Fitting an antibody to a core-binding domain

The starting design is an antibody Fv with no reliably predicted position on its target, a core-binding (CB) domain-containing protein. All structures and outcomes here are computed, not measured, and every verdict on binding comes from a prediction of the interface.

Target: MGIRKRKLTESMKLIVACYSRDQWQQLLATADDSKDLESTWEEWRENVDMWIATLKSAGADITEVSIDVDDFIEYCRIHNLPNNAETRSEYVTRIIRESA

Starting design: VH: EVQLQQSGAELVKPGASVKLSCKASGYDVTIYDMHWVKQRPGQGLEWIGLISFDDGKTYYNEKFKTRATLTVDKSSSTAYMQLSSLTSEDSAVYYCARALFYYYRYNFDVWGTGTTVTVSS VL: QIVLTQSPALMAASPGEKVTITCSVSSSVVSHFVHWYQQKSETSPKPWIYGASRLASGVPIRFSGSGSGTSYSLTISSLEAEDAATYYCQQSFSYPFTFGGGTKLEIK

The predicted pose of the binder on its target:
Amino acid sequence: MGIRKRKLTESMKLIVACYSRDQWQQLLATADDSKDLESTWEEWRENVDMWIATLKSAGADITEVSIDVDDFIEYCRIHNLPNNAETRSEYVTRIIRESA
Amino acid sequence: EVQLQQSGAELVKPGASVKLSCKASGYDVTIYDMHWVKQRPGQGLEWIGLISFDDGKTYYNEKFKTRATLTVDKSSSTAYMQLSSLTSEDSAVYYCARALFYYYRYNFDVWGTGTTVTVSS
Amino acid sequence: QIVLTQSPALMAASPGEKVTITCSVSSSVVSHFVHWYQQKSETSPKPWIYGASRLASGVPIRFSGSGSGTSYSLTISSLEAEDAATYYCQQSFSYPFTFGGGTKLEIK
Repeated sequence: MGIRKRKLTESMKLIVACYSRDQWQQLLATADDSKDLESTWEEWRENVDMWIATLKSAGADITEVSIDVDDFIEYCRIHNLPNNAETRSEYVTRIIRESA
Repeated sequence: EVQLQQSGAELVKPGASVKLSCKASGYDVTIYDMHWVKQRPGQGLEWIGLISFDDGKTYYNEKFKTRATLTVDKSSSTAYMQLSSLTSEDSAVYYCARALFYYYRYNFDVWGTGTTVTVSS
Repeated sequence: QIVLTQSPALMAASPGEKVTITCSVSSSVVSHFVHWYQQKSETSPKPWIYGASRLASGVPIRFSGSGSGTSYSLTISSLEAEDAATYYCQQSFSYPFTFGGGTKLEIK
């Protein structure tokens, strides 16, 4: 039987931060890495949707997490962490584990 | 500062086993996957496998699966790779490297210092 | 497994020259899973380009990456002496993860 999956996605849980338009605008205004982020929500939404679709077609178990940027900024302050992509990924991973 | 500090050089005989360590600091190890990579002179980089600190789940390159064993000790933030039945082909530098999915990437964003293994008779 | 073939294996160029190195992939992959690493002598590899085209933190803007499917490239618009290194492409699309054979870039 050829049912065994040998793709990257079989070995990891994928948690993806997702933003509303208002939250994306707030992120752009507050992030330390804002110059590396998509300049519009529409551009970001299109890119992340394509990425998610690609991963799902490869068999990924994807959890999308809606982000409240005010909560994220407070997380950064409390933990003395930079407001960057690495911290955002760590934050959403932690949120899911805490809610489980 | 994120660091992956690897154990010191190993000189071992053919047929022996070696256990290499990779101590992580500066981040929450349970969030990232740990990967191991072999580099022989002139042969480039070769992926060995990965392990999750969170649940200990592993995935191996089939080439190494029968001889390599990846483990973690969450309490010490240390990943280990044991390689058995060593031959001269195993003489290489071995790296640990971490990865996490974020912002359109799953690449190795921090690499360890490397451990040189020399297998000689 | 997916084989990545880099070209050239070795090259030398003068400061100020445009340099392009290529990575040919044996079956089509999604560009988000193609990455480049820079490795200097006696040091660990460093992340350089991820997702085919995005620069890792601290990478000079003279570097760029492009490609899709089976063909990827790394370009240096104006070579600097500090760019002498070996560059590896990597795919993380399918297990086992694989690297290109490397391109050693030397300064004339």

Numbering runs sequentially along each chain. Binder residues are marked VH or VL, and the rest belong to the target. Each round is compared with the baseline, the best design so far.

Round 1. Problem: What does swapping VH Asp28 to Arg do? Solution: The predicted effect is negative. This reverses a charge in CDR-H1, but neither version docks convincingly, so contacts cannot say why.

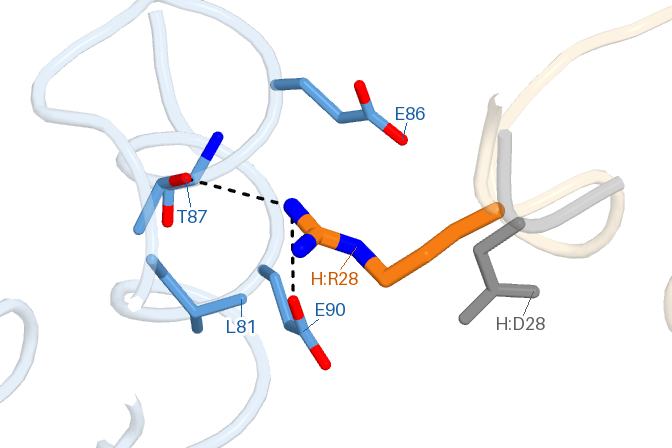
VH Asp28 to Arg near target Glu86 and Glu90, with the old binder laid onto the new pose (old side chain gray, new orange, target blue). Here and below, any dashes link polar atoms that lie close in one sampled model; the text counts only contacts that most of the models share.

Round 2. Problem: How do VH Tyr102 to Trp, VH Tyr103 to Phe and VL Phe33 to Met fare together? Solution: Their predicted effect is negative. Two CDR-H3 rings and a CDR-L1 side chain change, yet the placement remains uncertain.

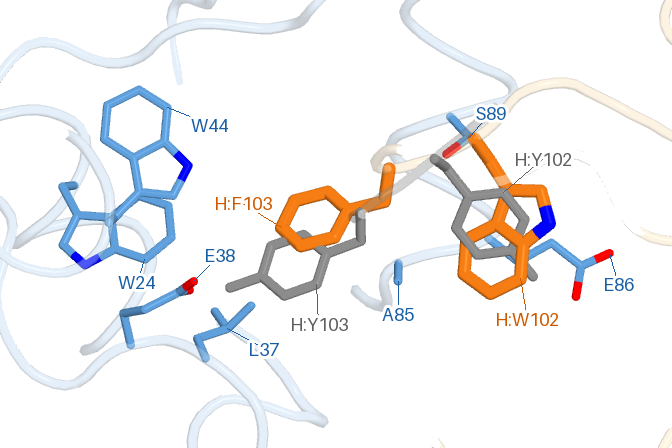
VH Tyr102 to Trp and VH Tyr103 to Phe, with target Glu38, Trp44 and Ser89.

Round 3. Problem: What about VH Arg98 to Phe with VL Arg54 to Asn? Solution: The prediction is negative. CDR-H3 and CDR-L2 each lose a positive charge, with no dependable pose to interpret.

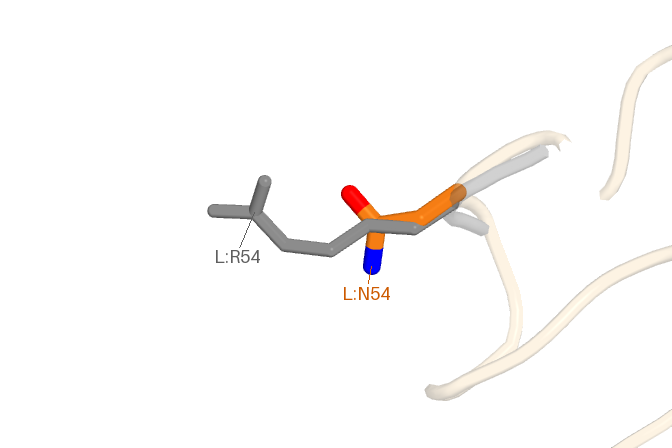
VL Arg54 to Asn, with the old binder laid onto the new pose and no target residue close enough to draw.

Round 4. Problem: What follows from VL Val30 to Thr and VL Tyr95 to Arg? Solution: The pair has a negative predicted effect. CDR-L1 and CDR-L3 become more polar, and the docking stays unresolved.

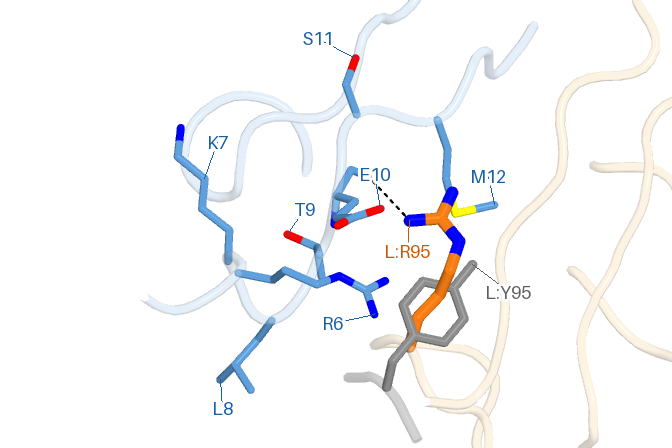
VL Tyr95 to Arg beside the target stretch from Arg6 to Met12.

Round 5. Problem: How do VH Asp54 to Tyr and VL Phe33 to Leu fare? Solution: The predicted effect is positive, and both enter the baseline. A credible pose appears, with VH Tyr54 in CDR-H2 resting against Arg97 and VL Leu33 grazing Thr9. An aromatic ring can lie along arginine's long side chain, though either swap could be responsible.

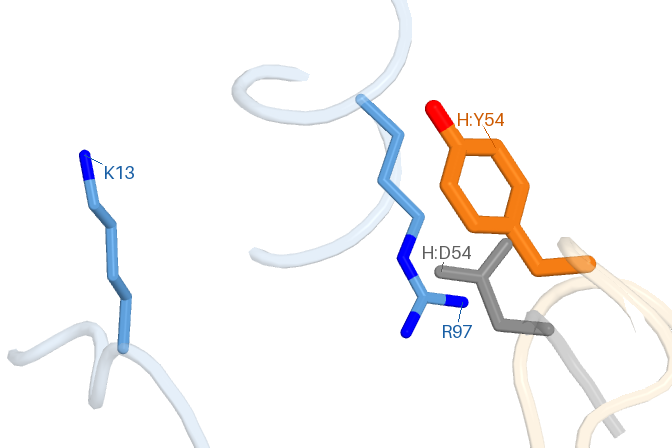
VH Asp54 to Tyr, with target Lys13 and Arg97.

Round 6. Problem: What does VH Val29 to Phe do alone? Solution: Its predicted effect is positive, so it stays. Neither side chain makes lasting contact with the target, but the pose moves. VH Phe53 meets Thr93, VH Tyr54 leaves Arg97 for Lys13 and Ile96, and VH Arg98 loses its salt bridge to Glu86. The larger ring may act indirectly by reshaping CDR-H1.

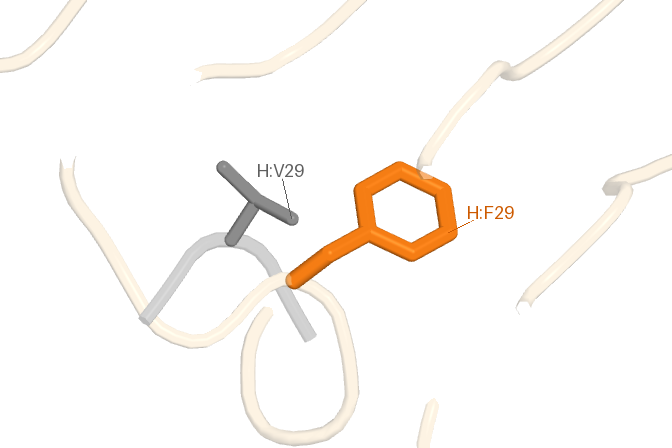
VH Val29 to Phe, with no target residue close enough to draw.

Round 7. Problem: What comes of VH Tyr104 to Gly, VH Phe108 to Met and VL Val30 to Ile? Solution: The prediction is positive, and all three carry forward. VH Tyr104 gives up a hydrogen bond to Glu38 and packing against Val48 and Trp51, leaving a glycine that only brushes Trp51. VL position 30 moves from Trp51 and Thr54 to Thr54 and Leu55, while VH Tyr59 gains a hydrogen bond to Ser11's backbone. VH position 108 has no consistent target contact either way. Less bulk in CDR-H3 may ease the fit, but no swap is isolated.

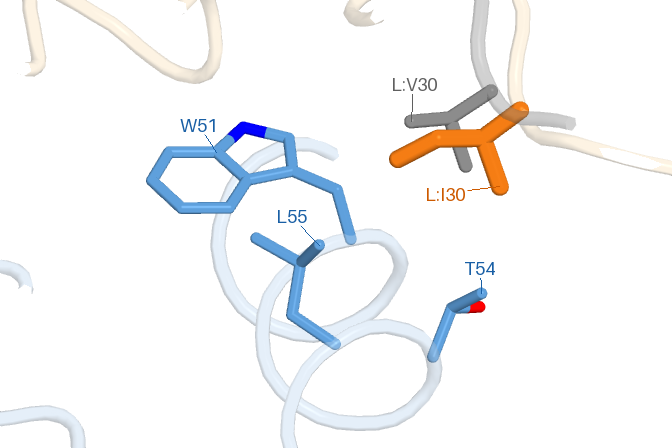
VL Val30 to Ile, with target Trp51, Thr54 and Leu55.

Round 8. Problem: What happens with VH Phe53 to Trp? Solution: This swap joins the baseline with a positive predicted effect. Tryptophan keeps phenylalanine's contacts with Ile15 and Thr93 and adds Ile96 and Arg97, while VH Arg98 regains its bridge to Glu86. The broader ring probably covers more of the nonpolar surface between strand and helix.

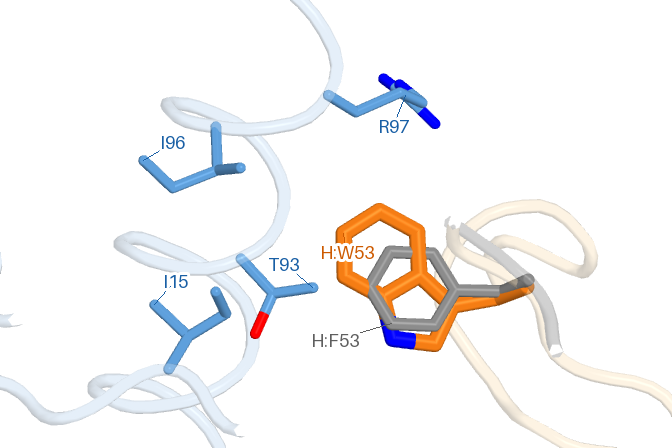
VH Phe53 to Trp, with target Ile15, Thr93, Ile96 and Arg97.

Round 9. Problem: What does VH Asp109 to Arg change? Solution: The predicted effect is neutral, and the baseline stands. A like-charge pairing with Glu86 becomes a salt bridge with packing, but VL Phe93 loses Thr54. The changes may cancel, or charge here may matter little.

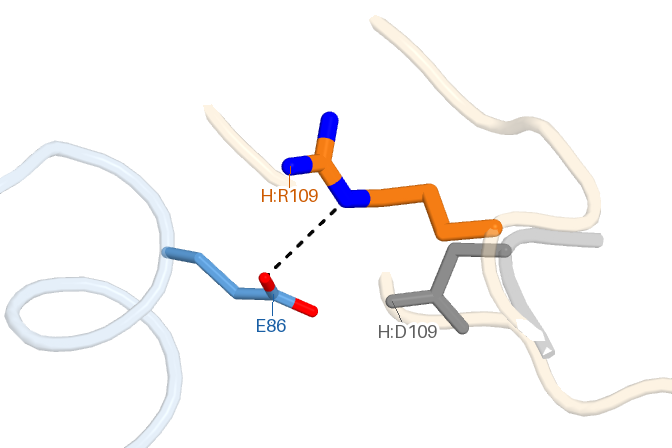
VH Asp109 to Arg beside target Glu86.

Round 10. Problem: How does VH Trp53 to Phe combine with VH Gly104 to Ile? Solution: The predicted effect is strongly negative. The smaller ring keeps only Thr93. VH Ile104 reaches Trp51 and Leu55, but VH Phe101 loses Leu55 and VH Tyr106 loses Met12. Undoing round 8 likely hurts, and isoleucine may also crowd its neighbors.

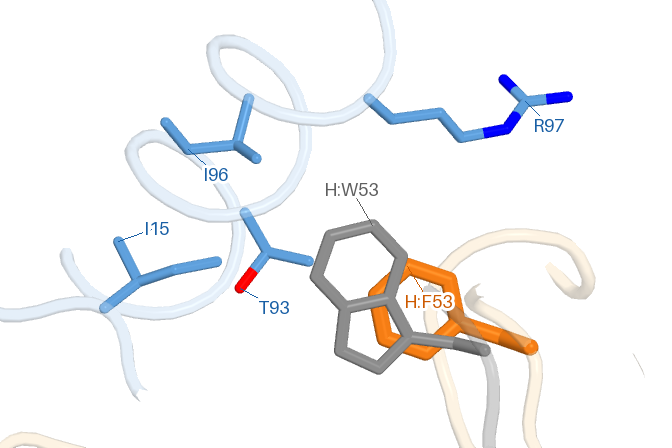
VH Trp53 to Phe, with target Ile15, Thr93, Ile96 and Arg97.

Round 11. Problem: What about VH Ile31 to Leu and VH Tyr54 to Phe? Solution: These come out negative in the prediction. Leucine retains isoleucine's contacts with Glu90, Thr93, Arg94 and Arg97, while VH Phe54 keeps Lys13 but drops Ile96. VL Phe93 trades Thr54 for Lys7, and contacts with Glu10 and Asp36 lapse. Even conservative swaps seem able to disturb distant packing.

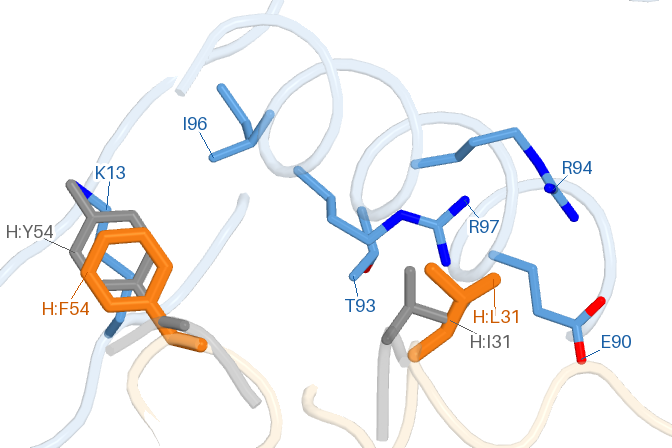
VH Ile31 to Leu and VH Tyr54 to Phe, with target Lys13, Thr93, Ile96 and Arg97.

Round 12. Problem: Does VH Asp109 to Glu make a difference? Solution: The predicted effect is neutral, so aspartate remains. The longer acid still sits near Glu86. With both charges faring alike, this position appears tolerant.

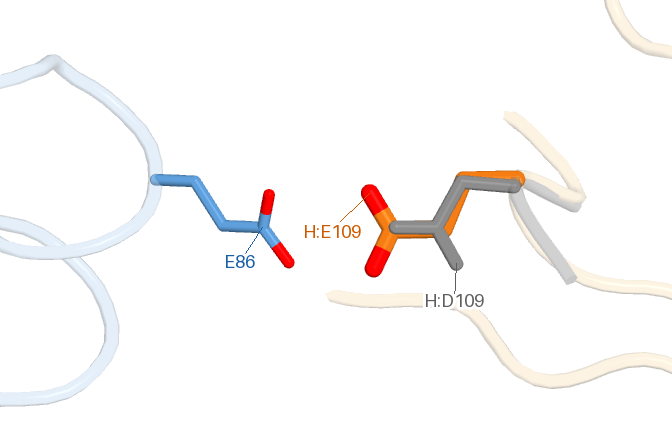
VH Asp109 to Glu beside target Glu86.

Round 13. Problem: How do VH Ile31 to Ser and VL Ser27 to Thr fare? Solution: Together their predicted effect is negative. VH Ser31 hydrogen-bonds to Thr93 and Arg97 but gives up Glu90 and Arg94, and VH Leu100 also loses Glu90. VL position 27 forms no stable contact either way. New hydrogen bonds, here and elsewhere, apparently cannot replace the packing along this helix.

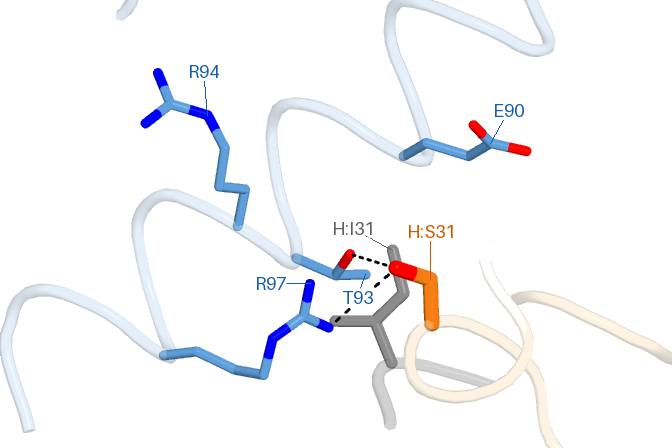
VH Ile31 to Ser, with target Glu90, Thr93, Arg94 and Arg97.

Round 14. Problem: What do VH Tyr59 to Lys and VL Arg54 to Lys bring? Solution: A large negative effect is predicted. VH Tyr59's packing against Glu10 and hydrogen bond to Ser11 dwindle to glancing contacts. VL Lys54 replaces a hydrogen bond to Asp36's backbone with a salt bridge. VH Asp28, Thr30 and Ile31 all lose Arg97, although VH Tyr54 gains it. Matching the target's acids seems a poor trade for those losses.

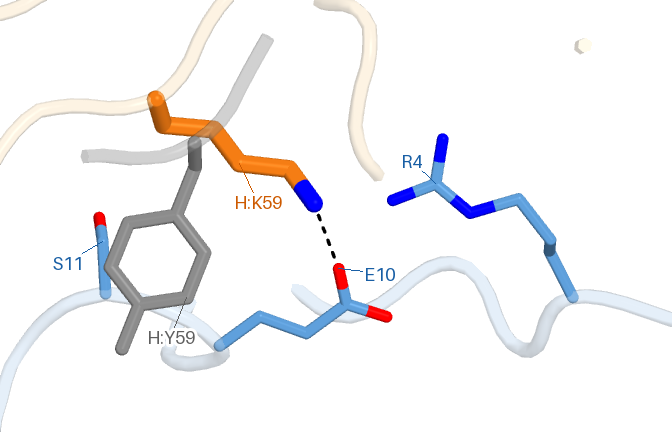
VH Tyr59 to Lys, with target Arg4, Glu10 and Ser11.

Round 15. Problem: What results from VH Tyr103 to Lys with VH Gly104 to Leu? Solution: The prediction is sharply negative. VH position 103 trades its hydrogen bond to Glu38 for contact with Ala85. VH Leu104 meets Val16, Val48 and Trp51, but VH Phe101 loses Trp51, VL Ile30 loses Leu55 and VL Arg54 loses Asp36. As in round 10, added bulk may displace useful neighbors.

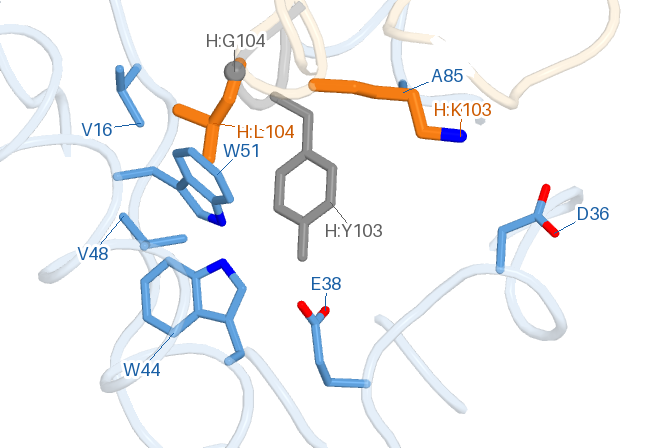
VH Tyr103 to Lys and VH Gly104 to Leu, with target Val16, Glu38, Trp51 and Ala85.

Round 16. Problem: What about VH Tyr32 to Asp, VH Leu50 to Phe and VH Leu100 to Met? Solution: The predicted effect is heavily negative, and the model can no longer place the binder reliably. In the baseline, VH Tyr32 hydrogen-bonds to Glu86 and Glu90, VH Leu50 skims Met12, and VH Leu100 lies against Ser89, Glu90 and Thr93. An aspartate facing two glutamates could be repelled, though the other swaps may contribute.

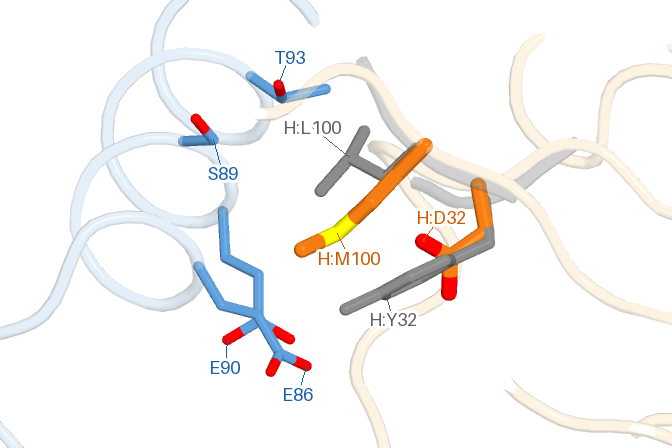
VH Tyr32 to Asp and VH Leu100 to Met, laid onto the earlier pose, with target Glu86, Ser89, Glu90 and Thr93.

Round 17. Problem: How do VH Tyr102 to Trp and VH Tyr106 to Phe fare? Solution: The outcome is a negative predicted effect. VH Trp102 adds Ala17, Arg88 and Val92 to its Ala85 and Ser89 contacts, and VH position 106 leaves Met12 for Trp51. The pose shifts, bringing VH Tyr103 to Asn47 but breaking VH Asp28's salt bridges to Arg94 and Arg97. CDR-H3's gains may come at CDR-H1's expense.

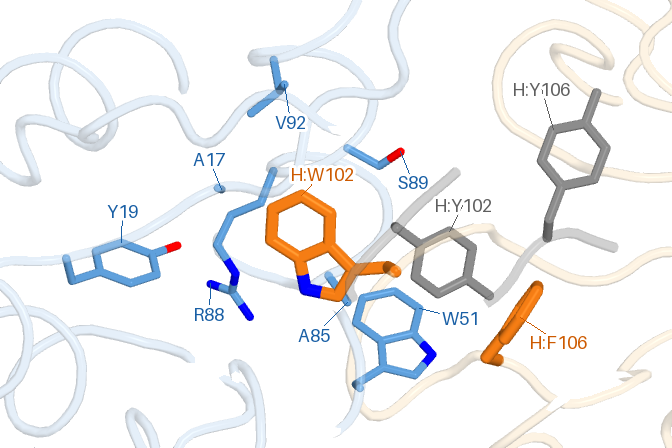
VH Tyr102 to Trp and VH Tyr106 to Phe, with target Trp51, Arg88, Ser89 and Val92.

The best design is the baseline from round 8, which has a confidently modelled interface and a large positive predicted effect over the start. It carries VH Phe29, Trp53, Tyr54, Gly104 and Met108, plus VL Ile30 and Leu33.

Final design: VH: EVQLQQSGAELVKPGASVKLSCKASGYDFTIYDMHWVKQRPGQGLEWIGLISWYDGKTYYNEKFKTRATLTVDKSSSTAYMQLSSLTSEDSAVYYCARALFYYGRYNMDVWGTGTTVTVSS VL: QIVLTQSPALMAASPGEKVTITCSVSSSVISHLVHWYQQKSETSPKPWIYGASRLASGVPIRFSGSGSGTSYSLTISSLEAEDAATYYCQQSFSYPFTFGGGTKLEIK

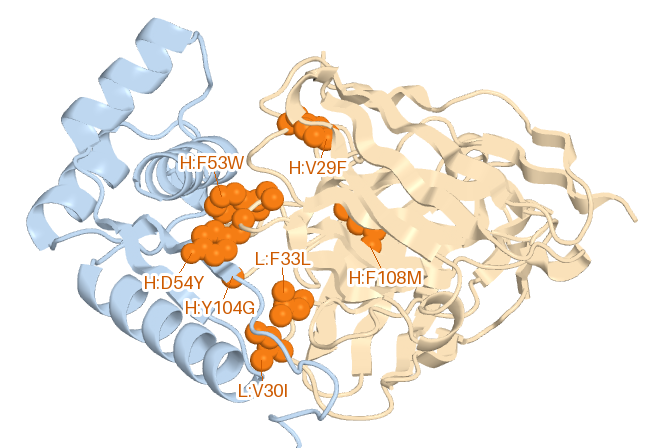
The final complex, target pale blue and binder pale orange, with side chains that differ from the start as orange spheres.

So what does this target want? The predictions favor a broad aromatic at VH 53, spanning Ile15, Thr93, Ile96 and Arg97, and phenylalanine at VH 29 as indirect support. Those two preferences have single swaps behind them, while the others rest on grouped swaps or modelled contacts.

Along the Glu86 to Arg97 helix, the predictions favor nonpolar packing from VH Ile31, Tyr54 and Leu100, hydrogen bonds from VH Thr30 and Tyr32, and complementary charges from VH Asp28 and Arg98. VH Phe101 and VL Ile30 supply hydrophobic cover around Trp51 and Leu55, with glycine at VH 104 apparently leaving them room. Tyrosines at VH 59, 103 and 106 engage Ser11, Glu38 and Met12, respectively.

The predictions argue against bulk at VH 104, an acid at VH 32, a serine at VH 31 and lysines in place of the interface tyrosines. Charge at VH 109 makes little predicted difference, and new contacts tend not to pay when they dislodge existing ones.